# A minibinder against the C-terminal surface of a rubrerythrin family protein

The binder covers a helical stretch near the C terminus of a rubrerythrin family protein from Methylocapsa sp. RX1, together with the short tail that follows it. This surface is mostly polar and charged, with an exposed leucine toward one end. All structures here are predictions, and every change in binding comes from a computer model's assessment of those structures, not from measurement.

Target sequence: MRDYIMPAVTALAMFAALPALAEPPIHESTRKDLEDAMKGEAFAYLKYLAFAEQARKDGHPDIAELFERTAKVEREEHFAEHAKLAGLVRSDAENLGDAIKGENYETTTMYPDMAKRARAAGDKDAAKHFEEVAGDEATHRDRFKAESLKLERK

Starting sequence of the 91-residue minibinder: GEVNFKNSDELKKYLIDEQGIDPDDISDDMAFVVWVVLQELGEAENVFKLTLDELSEMLSKGRFKNYVDVDDPEIVKKIYDLAKLAAKAAQ

A model of the two together, with the target as the first chain:
């Protein structure tokens, strides 16, 4: 039903000469799948780099190199291709806006809620860690906001 | 010395806890603008020398109007006063 109503290209040819779509013309379920895949690829990338560090510490450079090569595929092929299809990377102004929103949610809501739950569970070290990361995210947010201001001052 | 808050939340907390500012008198957006002003000036001495006209000119550029009413003299004066209070952290 939805697909025959709204081929993305045809709907946008409402004869306004639209200069560009706000997002690529893909179905929303595909966009969600690309986002889920990107999250998995990003986590696997960092995880495999951490496993490689342990393997080098254990004296197993062949295992370390396997993890490093696999992490490279996750980042450079899988994530990069998903990101292109999803239109993840946009203008500097749009990317800064997205980063500001994410960092602000993390510092005001996500990490404080995680810290509260960790304390309620008796996990004091984890709670303190979440609080510290929340502070770091506020710093990231403000740096991105400050760079966004500089774009307008030009 | 340098005025060196890591972010606007720490600056807001300093103003409330150490300078006695009523939490209802400083929004998060205002704290961010004050923080940017301090980052631009760097040293407390430059903040103490800042004039209201210089601040008003600084706020008239860029996207400061997305955060505060840059045309309201009461808002500009409040940012001015808060910046000078925050610079005391470097003394």
């Amino acid at each position: 039903m939805r697909d025959y109503i709204m081929p993305a290209v045809t709907a946008l040819a409402m004869f306004a000469a639209l200069p560009a779509l706000a997002e690529p013309p893909i179905h929303e379920s595909t966009r969600k799948d690309l986002e889920d895949a990107m999250k998995g690829e990003a986590f696997a990338y960092l995880k495999y780099l951490a496993f490689a560090e342990q393997a080098r510490k254990d004296g197993h450079p062949d295992i370390a190199e396997l993890f490093e090569r696999t992490a490279k595929v996750e980042r450079e092929e899988h994530f990069a291709e998903h990101a292109k299809l999803a239109g993840l990377v946009r203008s500097d102004a749009e990317n800064l806006g997205d980063a500001i929103k994410g960092e602000n949610y993390e510092t005001t809501t996500m990490y404080p809620d995680m810290a509260k739950r960790a304390r309620a569970a008796g996990d004091k070290d984890a709670a303190k860690h979440f609080e510290e990361v929340a502070g770091d995210e506020a710093t990231h947010r403000d740096r991105f906001k400050a760079e966004s201001l500089k774009l307008e001052r030009k | 010395g340098e005025v060196n808050f890591k972010n606007s939340d720490e600056l807001k907390k300093y103003l409330i806890d150490e300078q006695g500012i009523d939490p209802d008198d400083i929004s998060d957006d205002m704290a961010f603008v004050v923080w940017v002003v301090l980052q631009e000036l760097g040293e407390a001495e430059n903040v103490f020398k800042l004039t209201l006209d210089e601040l008003s000119e600084m706020l008239s550029k860029g996207r400061f109007k997305n955060y505060v009413d840059v045309d309201d003299p009461e808002i500009v004066k409040k940012i001015y006063d808060l910046a000078k209070l925050a610079a005391k952290a470097a003394q």

In the starting model, binder residues Lys6 to Asp9, at the entrance to the first helix, make mainly polar contacts with the target between Gly135 and Asp142. Phe32, Trp35 and Val36 of the binder's second helix lie across target Asp142, Lys145 and Leu149. A binder loop carrying Arg63, Phe64 and Tyr67 completes the cover of Leu149. Mutations always refer to the binder, and each trial is compared with the parent sequence, the best design up to that point.

## The entrance to the first helix and the loop near Leu149

Trial 1 makes S8H. Binder Ser8 hydrogen bonds to target Arg141 and Asp142, and its backbone also bonds to Asp142. The result is a predicted loss, and the variant cannot be placed on the target with confidence. An imidazole ring is probably too bulky for a position whose backbone sits so close to the target.

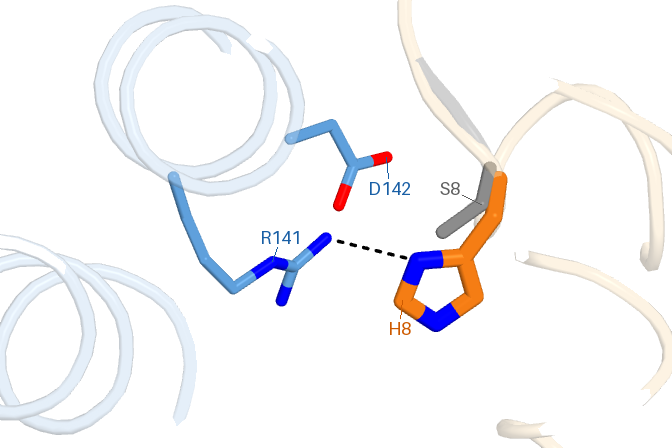
S8H beside target Arg141 and Asp142, with the old side chain in gray, the new one in orange and target residues in blue. Throughout, dashed lines are the polar contacts of just the one model drawn; a bond that most other predictions lack is treated as absent in the text.

Trial 2 combines N7F, S8R and G62K. Binder Asn7 hydrogen bonds to target Thr139 and the Gly135 backbone while resting against Ala138 and Thr139. Ser8 bonds as above, and Gly62 only grazes target Leu149 and Glu152. A large loss is predicted, with no reliable binding arrangement. Phenylalanine cannot reproduce the amide's hydrogen bonds and arginine may crowd position 8, but the separate effects are unknown.

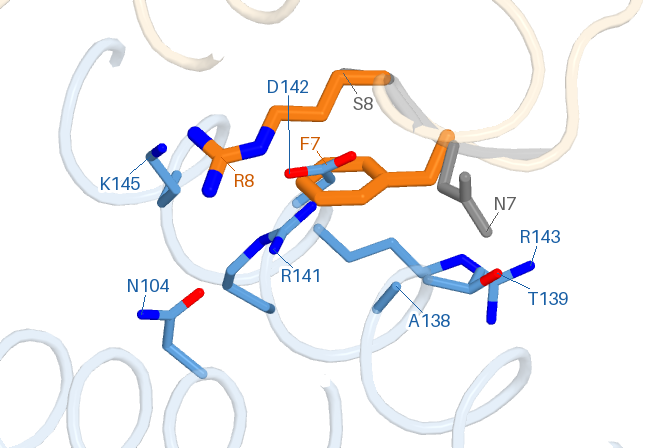
N7F and S8R, with the variant laid onto the earlier design's pose, near target Ala138, Thr139, Arg141 and Asp142.

Trial 3 tests R63G, removing a binder arginine that lies against target Leu149 and Glu152 and forms a salt bridge with the latter. This gives a predicted gain, and the variant becomes the parent sequence. Gly63 makes only glancing contact with Leu149, Glu152 and Arg153, so the contacts do not explain the gain. Glycine may let the loop adopt a better-fitting shape, and an exposed salt bridge often contributes little because water competes for both charges.

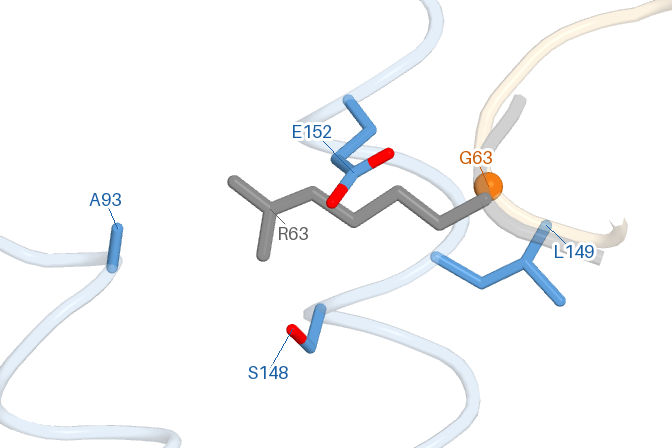
R63G near target Ser148, Leu149 and Glu152.

## The second helix and the contacts on either side

Trial 4 introduces N7H, F32L and W35K. In the parent sequence, Asn7 bonds to target Thr139 and touches Ala138 and Asp142. Phe32 rests on target Asp142 and Lys145, and Trp35 on Asp142. The predicted loss is large, and no dependable complex emerges. Broad aromatic rings can cover the carbon portions of charged side chains, which leucine and lysine may do less well, although the change at position 7 could also be responsible.

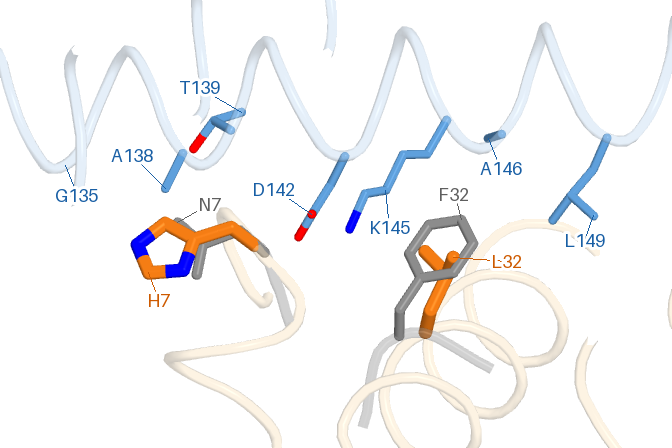
N7H and F32L near target Ala138, Thr139, Asp142 and Lys145.

Trial 5 pairs W35H with F64I, replacing the binder rings that sit against target Asp142 and Leu149, respectively. The pair brings a large predicted loss and leaves the binder's position uncertain. Both replacements are smaller and might leave gaps at the interface or within the binder, but neither can be blamed individually.

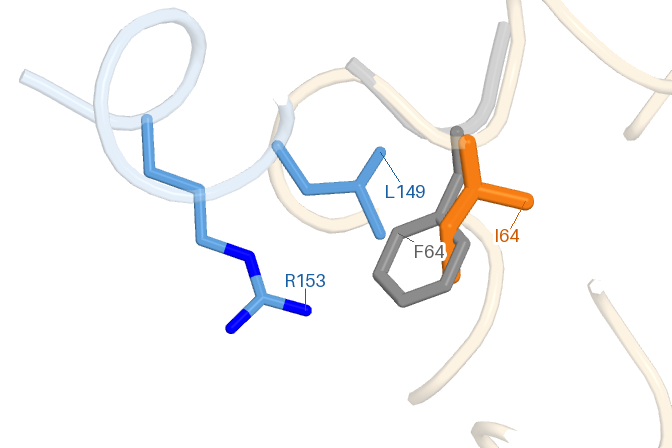
F64I beside target Leu149 and Arg153.

Trial 6 makes D9N, G63Q and Y67H. Binder Asp9 forms a salt bridge with target Arg141, Gly63 skims Leu149, Glu152 and Arg153, and Tyr67 lies on Lys145 and Leu149. Together the mutations produce a large predicted loss. Asn9 holds Arg141 by a neutral hydrogen bond, Gln63 leans on Glu152, and His67 hardly reaches the tyrosine's partners. The missing charge pair, the reduced packing and the side chain at position 63 are all plausible causes.

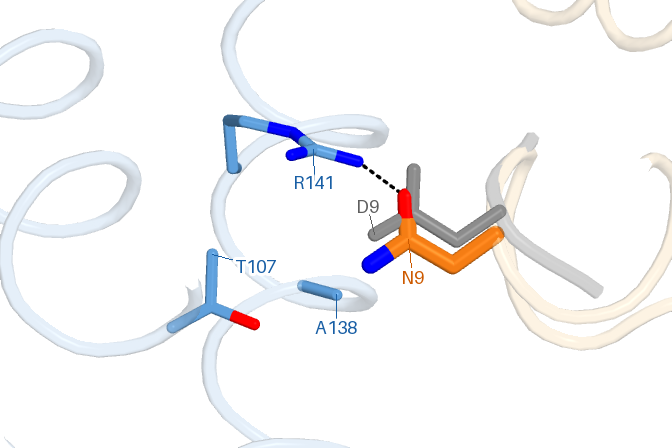
D9N near target Ala138 and Arg141.

Trial 7 makes N7W alone, at the binder asparagine that bonds to target Thr139 and fits against Ala138 and Asp142. Again a large loss is predicted, with no trustworthy placement. This single mutation shows that position 7 is sensitive in its own right. It probably needs a compact polar side chain, which is consistent with the losses in the variants carrying phenylalanine or histidine there.

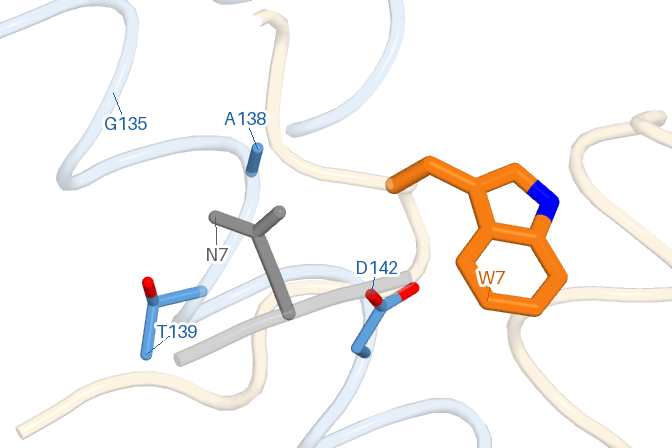
N7W, with the variant laid onto the earlier design's pose, near target Gly135, Ala138, Thr139 and Asp142.

## The loop facing the target's tail, and position 8

Trial 8 combines K61D and F64Y. Binder Lys61 makes marginal contact with target Arg153, and Phe64 sits against Leu149. The outcome is a predicted gain, and both mutations enter the parent sequence. Asp61 now packs against Arg153, while Tyr64 keeps the contact with Leu149. The backbones of binder Gly63 and target Leu149 become hydrogen bonded, and binder Lys65 forms a salt bridge with Glu152. An acid should suit the basic tail better than lysine does, and the whole loop appears to sit more closely, but this trial does not divide the credit.

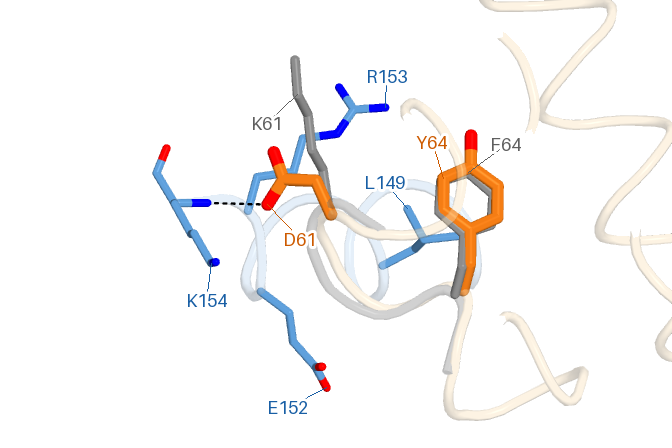
F64Y and K61D near target Leu149, Glu152, Arg153 and Lys154.

Trial 9 tests S8A, removing the binder hydroxyl that bonds to target Arg141 and Asp142. Predicted binding is essentially unchanged, and the parent sequence keeps serine. Ala8 retains the backbone bond to Asp142, although neighboring Asn7 loses its bond to the target's Gly135 backbone. Given the histidine result, small size and backbone placement seem to matter more here than the hydroxyl.

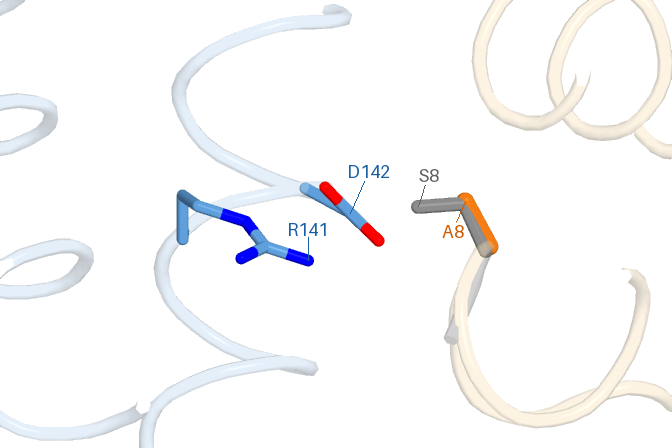
S8A beside target Arg141 and Asp142.

Trial 10 joins S8A with G63A. Ser8 bonds to target Arg141 and Asp142, and the Gly63 backbone bonds to that of target Leu149. This variant shows a predicted loss and is set aside. The changes around Ala8 repeat those of trial 9. Ala63 touches Glu152 but lacks the bond to Leu149, and the Lys65 salt bridge with Glu152 disappears. Because S8A alone is neutral in this parent sequence, G63A is the likely cause: even a methyl group seems to disturb the loop's fit.

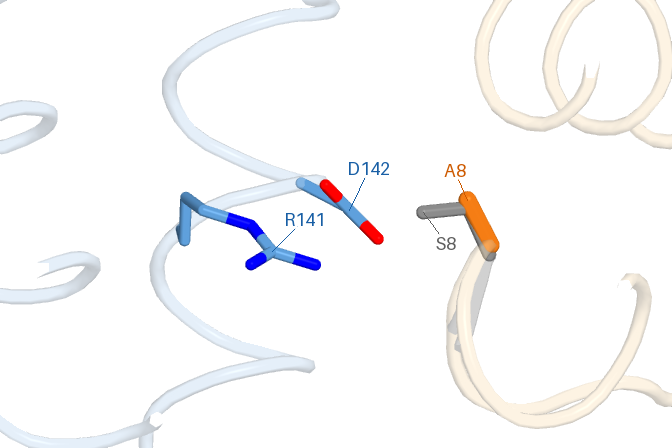
S8A near target Arg141 and Asp142 in trial 10.

## Positions outside the contact surface

Trial 11 introduces I21V, E43S and Y80D. Binder Ile21 and Glu43 lie in loops and Tyr80 in the fifth helix, and none has a persistent contact with the target. A gain is predicted, and all three mutations pass into the parent sequence. The new residues make no persistent target contact either, so direct interactions offer no explanation. An effect on the binder's fold or charge distribution is possible, but it cannot be assigned to any one mutation.

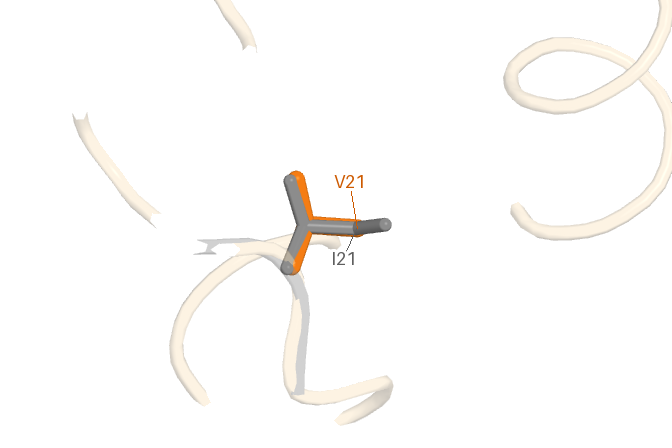
I21V, with the old binder laid onto the new pose and no target residue close enough to be drawn.

## The contacts with Asp142 and Leu149

Trial 12 combines S8A and Y64F. In the current parent sequence, Ser8 bonds to target Asp142 through both side chain and backbone, and Tyr64 rests on target Leu149. The model predicts a large loss. Ala8 keeps the backbone bond, Phe64 still meets Leu149, and the binder's Gly62 backbone gains a bond to Arg153. However, binder Asp61 loses its packing on Arg153 and its hydrogen bond to the Lys154 backbone, and the binder's Lys6 backbone releases Thr139. The earlier tolerance of S8A points toward Y64F, although that tolerance was seen in a different parent sequence.

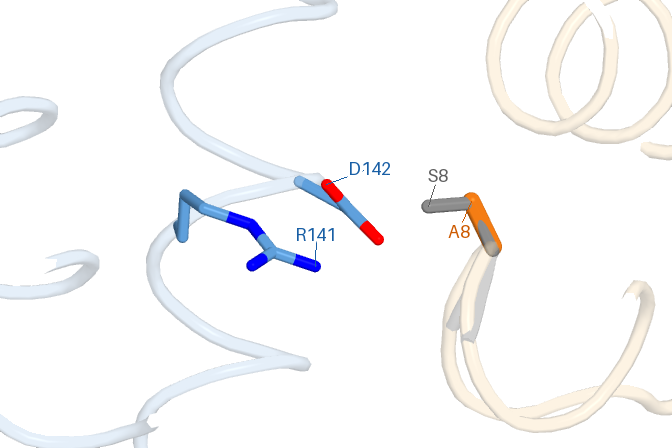
S8A near target Arg141 and Asp142 in trial 12.

Trial 13 makes S8A, F32M and D72L. Ser8 bonds to target Asp142, Phe32 spans target Asp142, Lys145 and Leu149, and Asp72 lies in a binder loop with no lasting target contact. These mutations give a large predicted loss, and the complex is no longer modelled with confidence. Flexible methionine may be a poor substitute for a flat ring, as leucine may be in trial 4. The other two mutations could contribute as well.

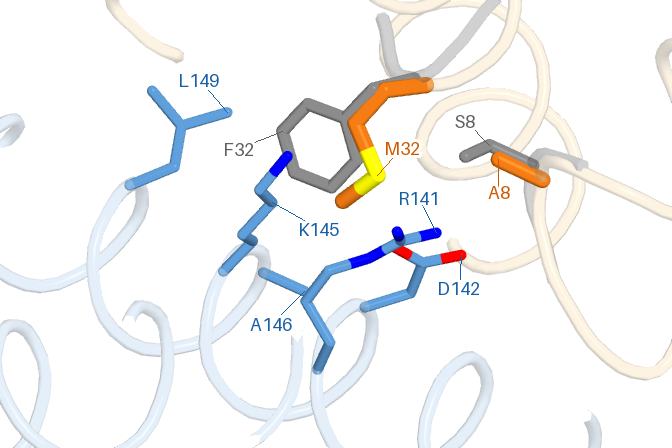
F32M and S8A near target Arg141, Asp142, Lys145, Ala146 and Leu149.

Trial 14 tests G63S, at the binder glycine whose backbone bonds to that of target Leu149. The predicted loss is large. Ser63 touches Glu152 and hydrogen bonds to it, but the backbone bond to Leu149 is gone. So are the binder's Val36 contact with Leu149, its Asp61 bond to Lys154 and its Lys65 salt bridge with Glu152. Arginine, glutamine, alanine and serine all contact Glu152 from this position, and every such design trails its glycine counterpart. A side chain here probably keeps the loop from settling against the helix.

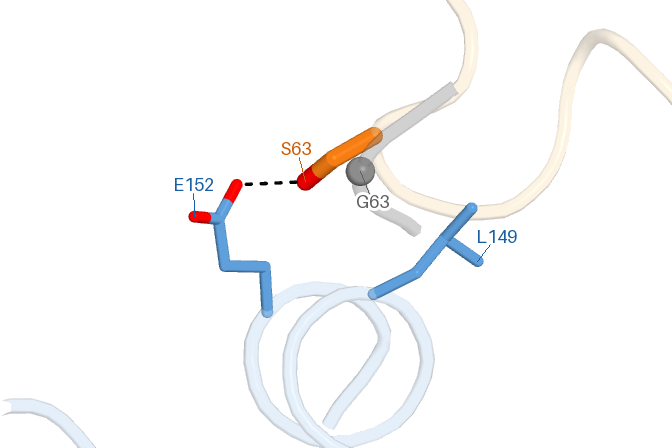
G63S beside target Leu149 and Glu152.

Trial 15 makes Y64F alone, removing the hydroxyl from the binder ring that lies on target Leu149. A large predicted loss follows, so the parent sequence retains tyrosine. Phe64 still packs on Leu149, and binder Ser8 gains a bond to Arg141. However, Asp61 loses its contacts with Arg153 and Lys154, and Gly63 its backbone bond to Leu149. This mutation is therefore enough to account for the loss in trial 12. The hydroxyl has no identified bond to the target, so it may act indirectly by helping to position the loop.

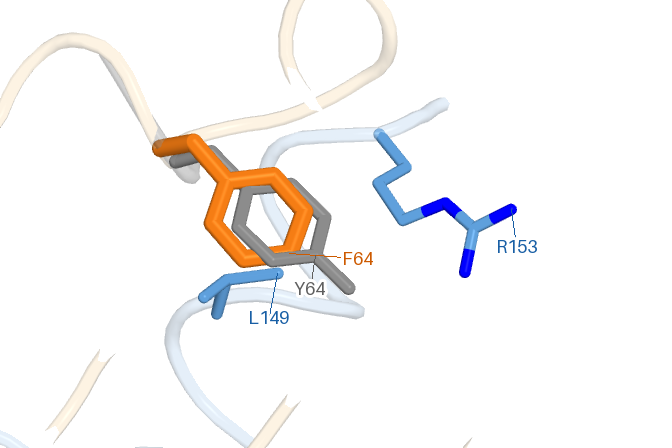
Y64F beside target Leu149 and Arg153.

## The resulting interface

The best design overall comes from trial 11 and carries I21V, E43S, K61D, R63G, F64Y and Y80D. It shows a large predicted gain over the starting sequence, and its interface is modelled with confidence.

Final sequence: GEVNFKNSDELKKYLIDEQGVDPDDISDDMAFVVWVVLQELGSAENVFKLTLDELSEMLSDGGYKNYVDVDDPEIVKKIDDLAKLAAKAAQ

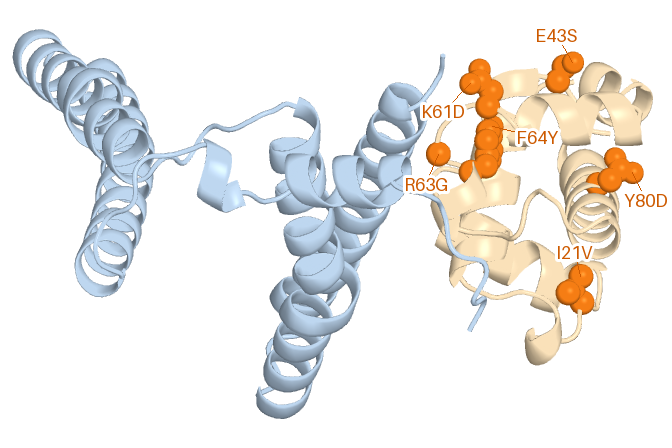
The final complex, with the target in pale blue, the binder in pale orange and side chains that differ from the start as orange spheres.

Against target Ala138 to Asp142, the predictions favor compact binder residues: asparagine at position 7 to bond with Thr139, and a small residue at position 8 whose backbone can reach Asp142. Asp9 supplies a complementary charge for Arg141. Across target Asp142, Lys145 and Leu149, the favored design keeps the aromatic Phe32, Trp35 and Tyr67 alongside Val36. The evidence for Asp9 and these rings is less direct, since they are changed only in combinations.

At the end of the target helix, the predictions favor glycine at binder position 63, which allows a backbone bond to Leu149, and tyrosine at position 64 to pack on that leucine. Around these, binder Asp61 meets target Arg153 and Lys154, Glu40 pairs with Arg153, and Lys65 and Asn66 engage Glu152. The changes to avoid, according to the predictions, are bulky residues at positions 7 and 8, a side chain at position 63 even when it adds a contact, and removal of the Tyr64 hydroxyl.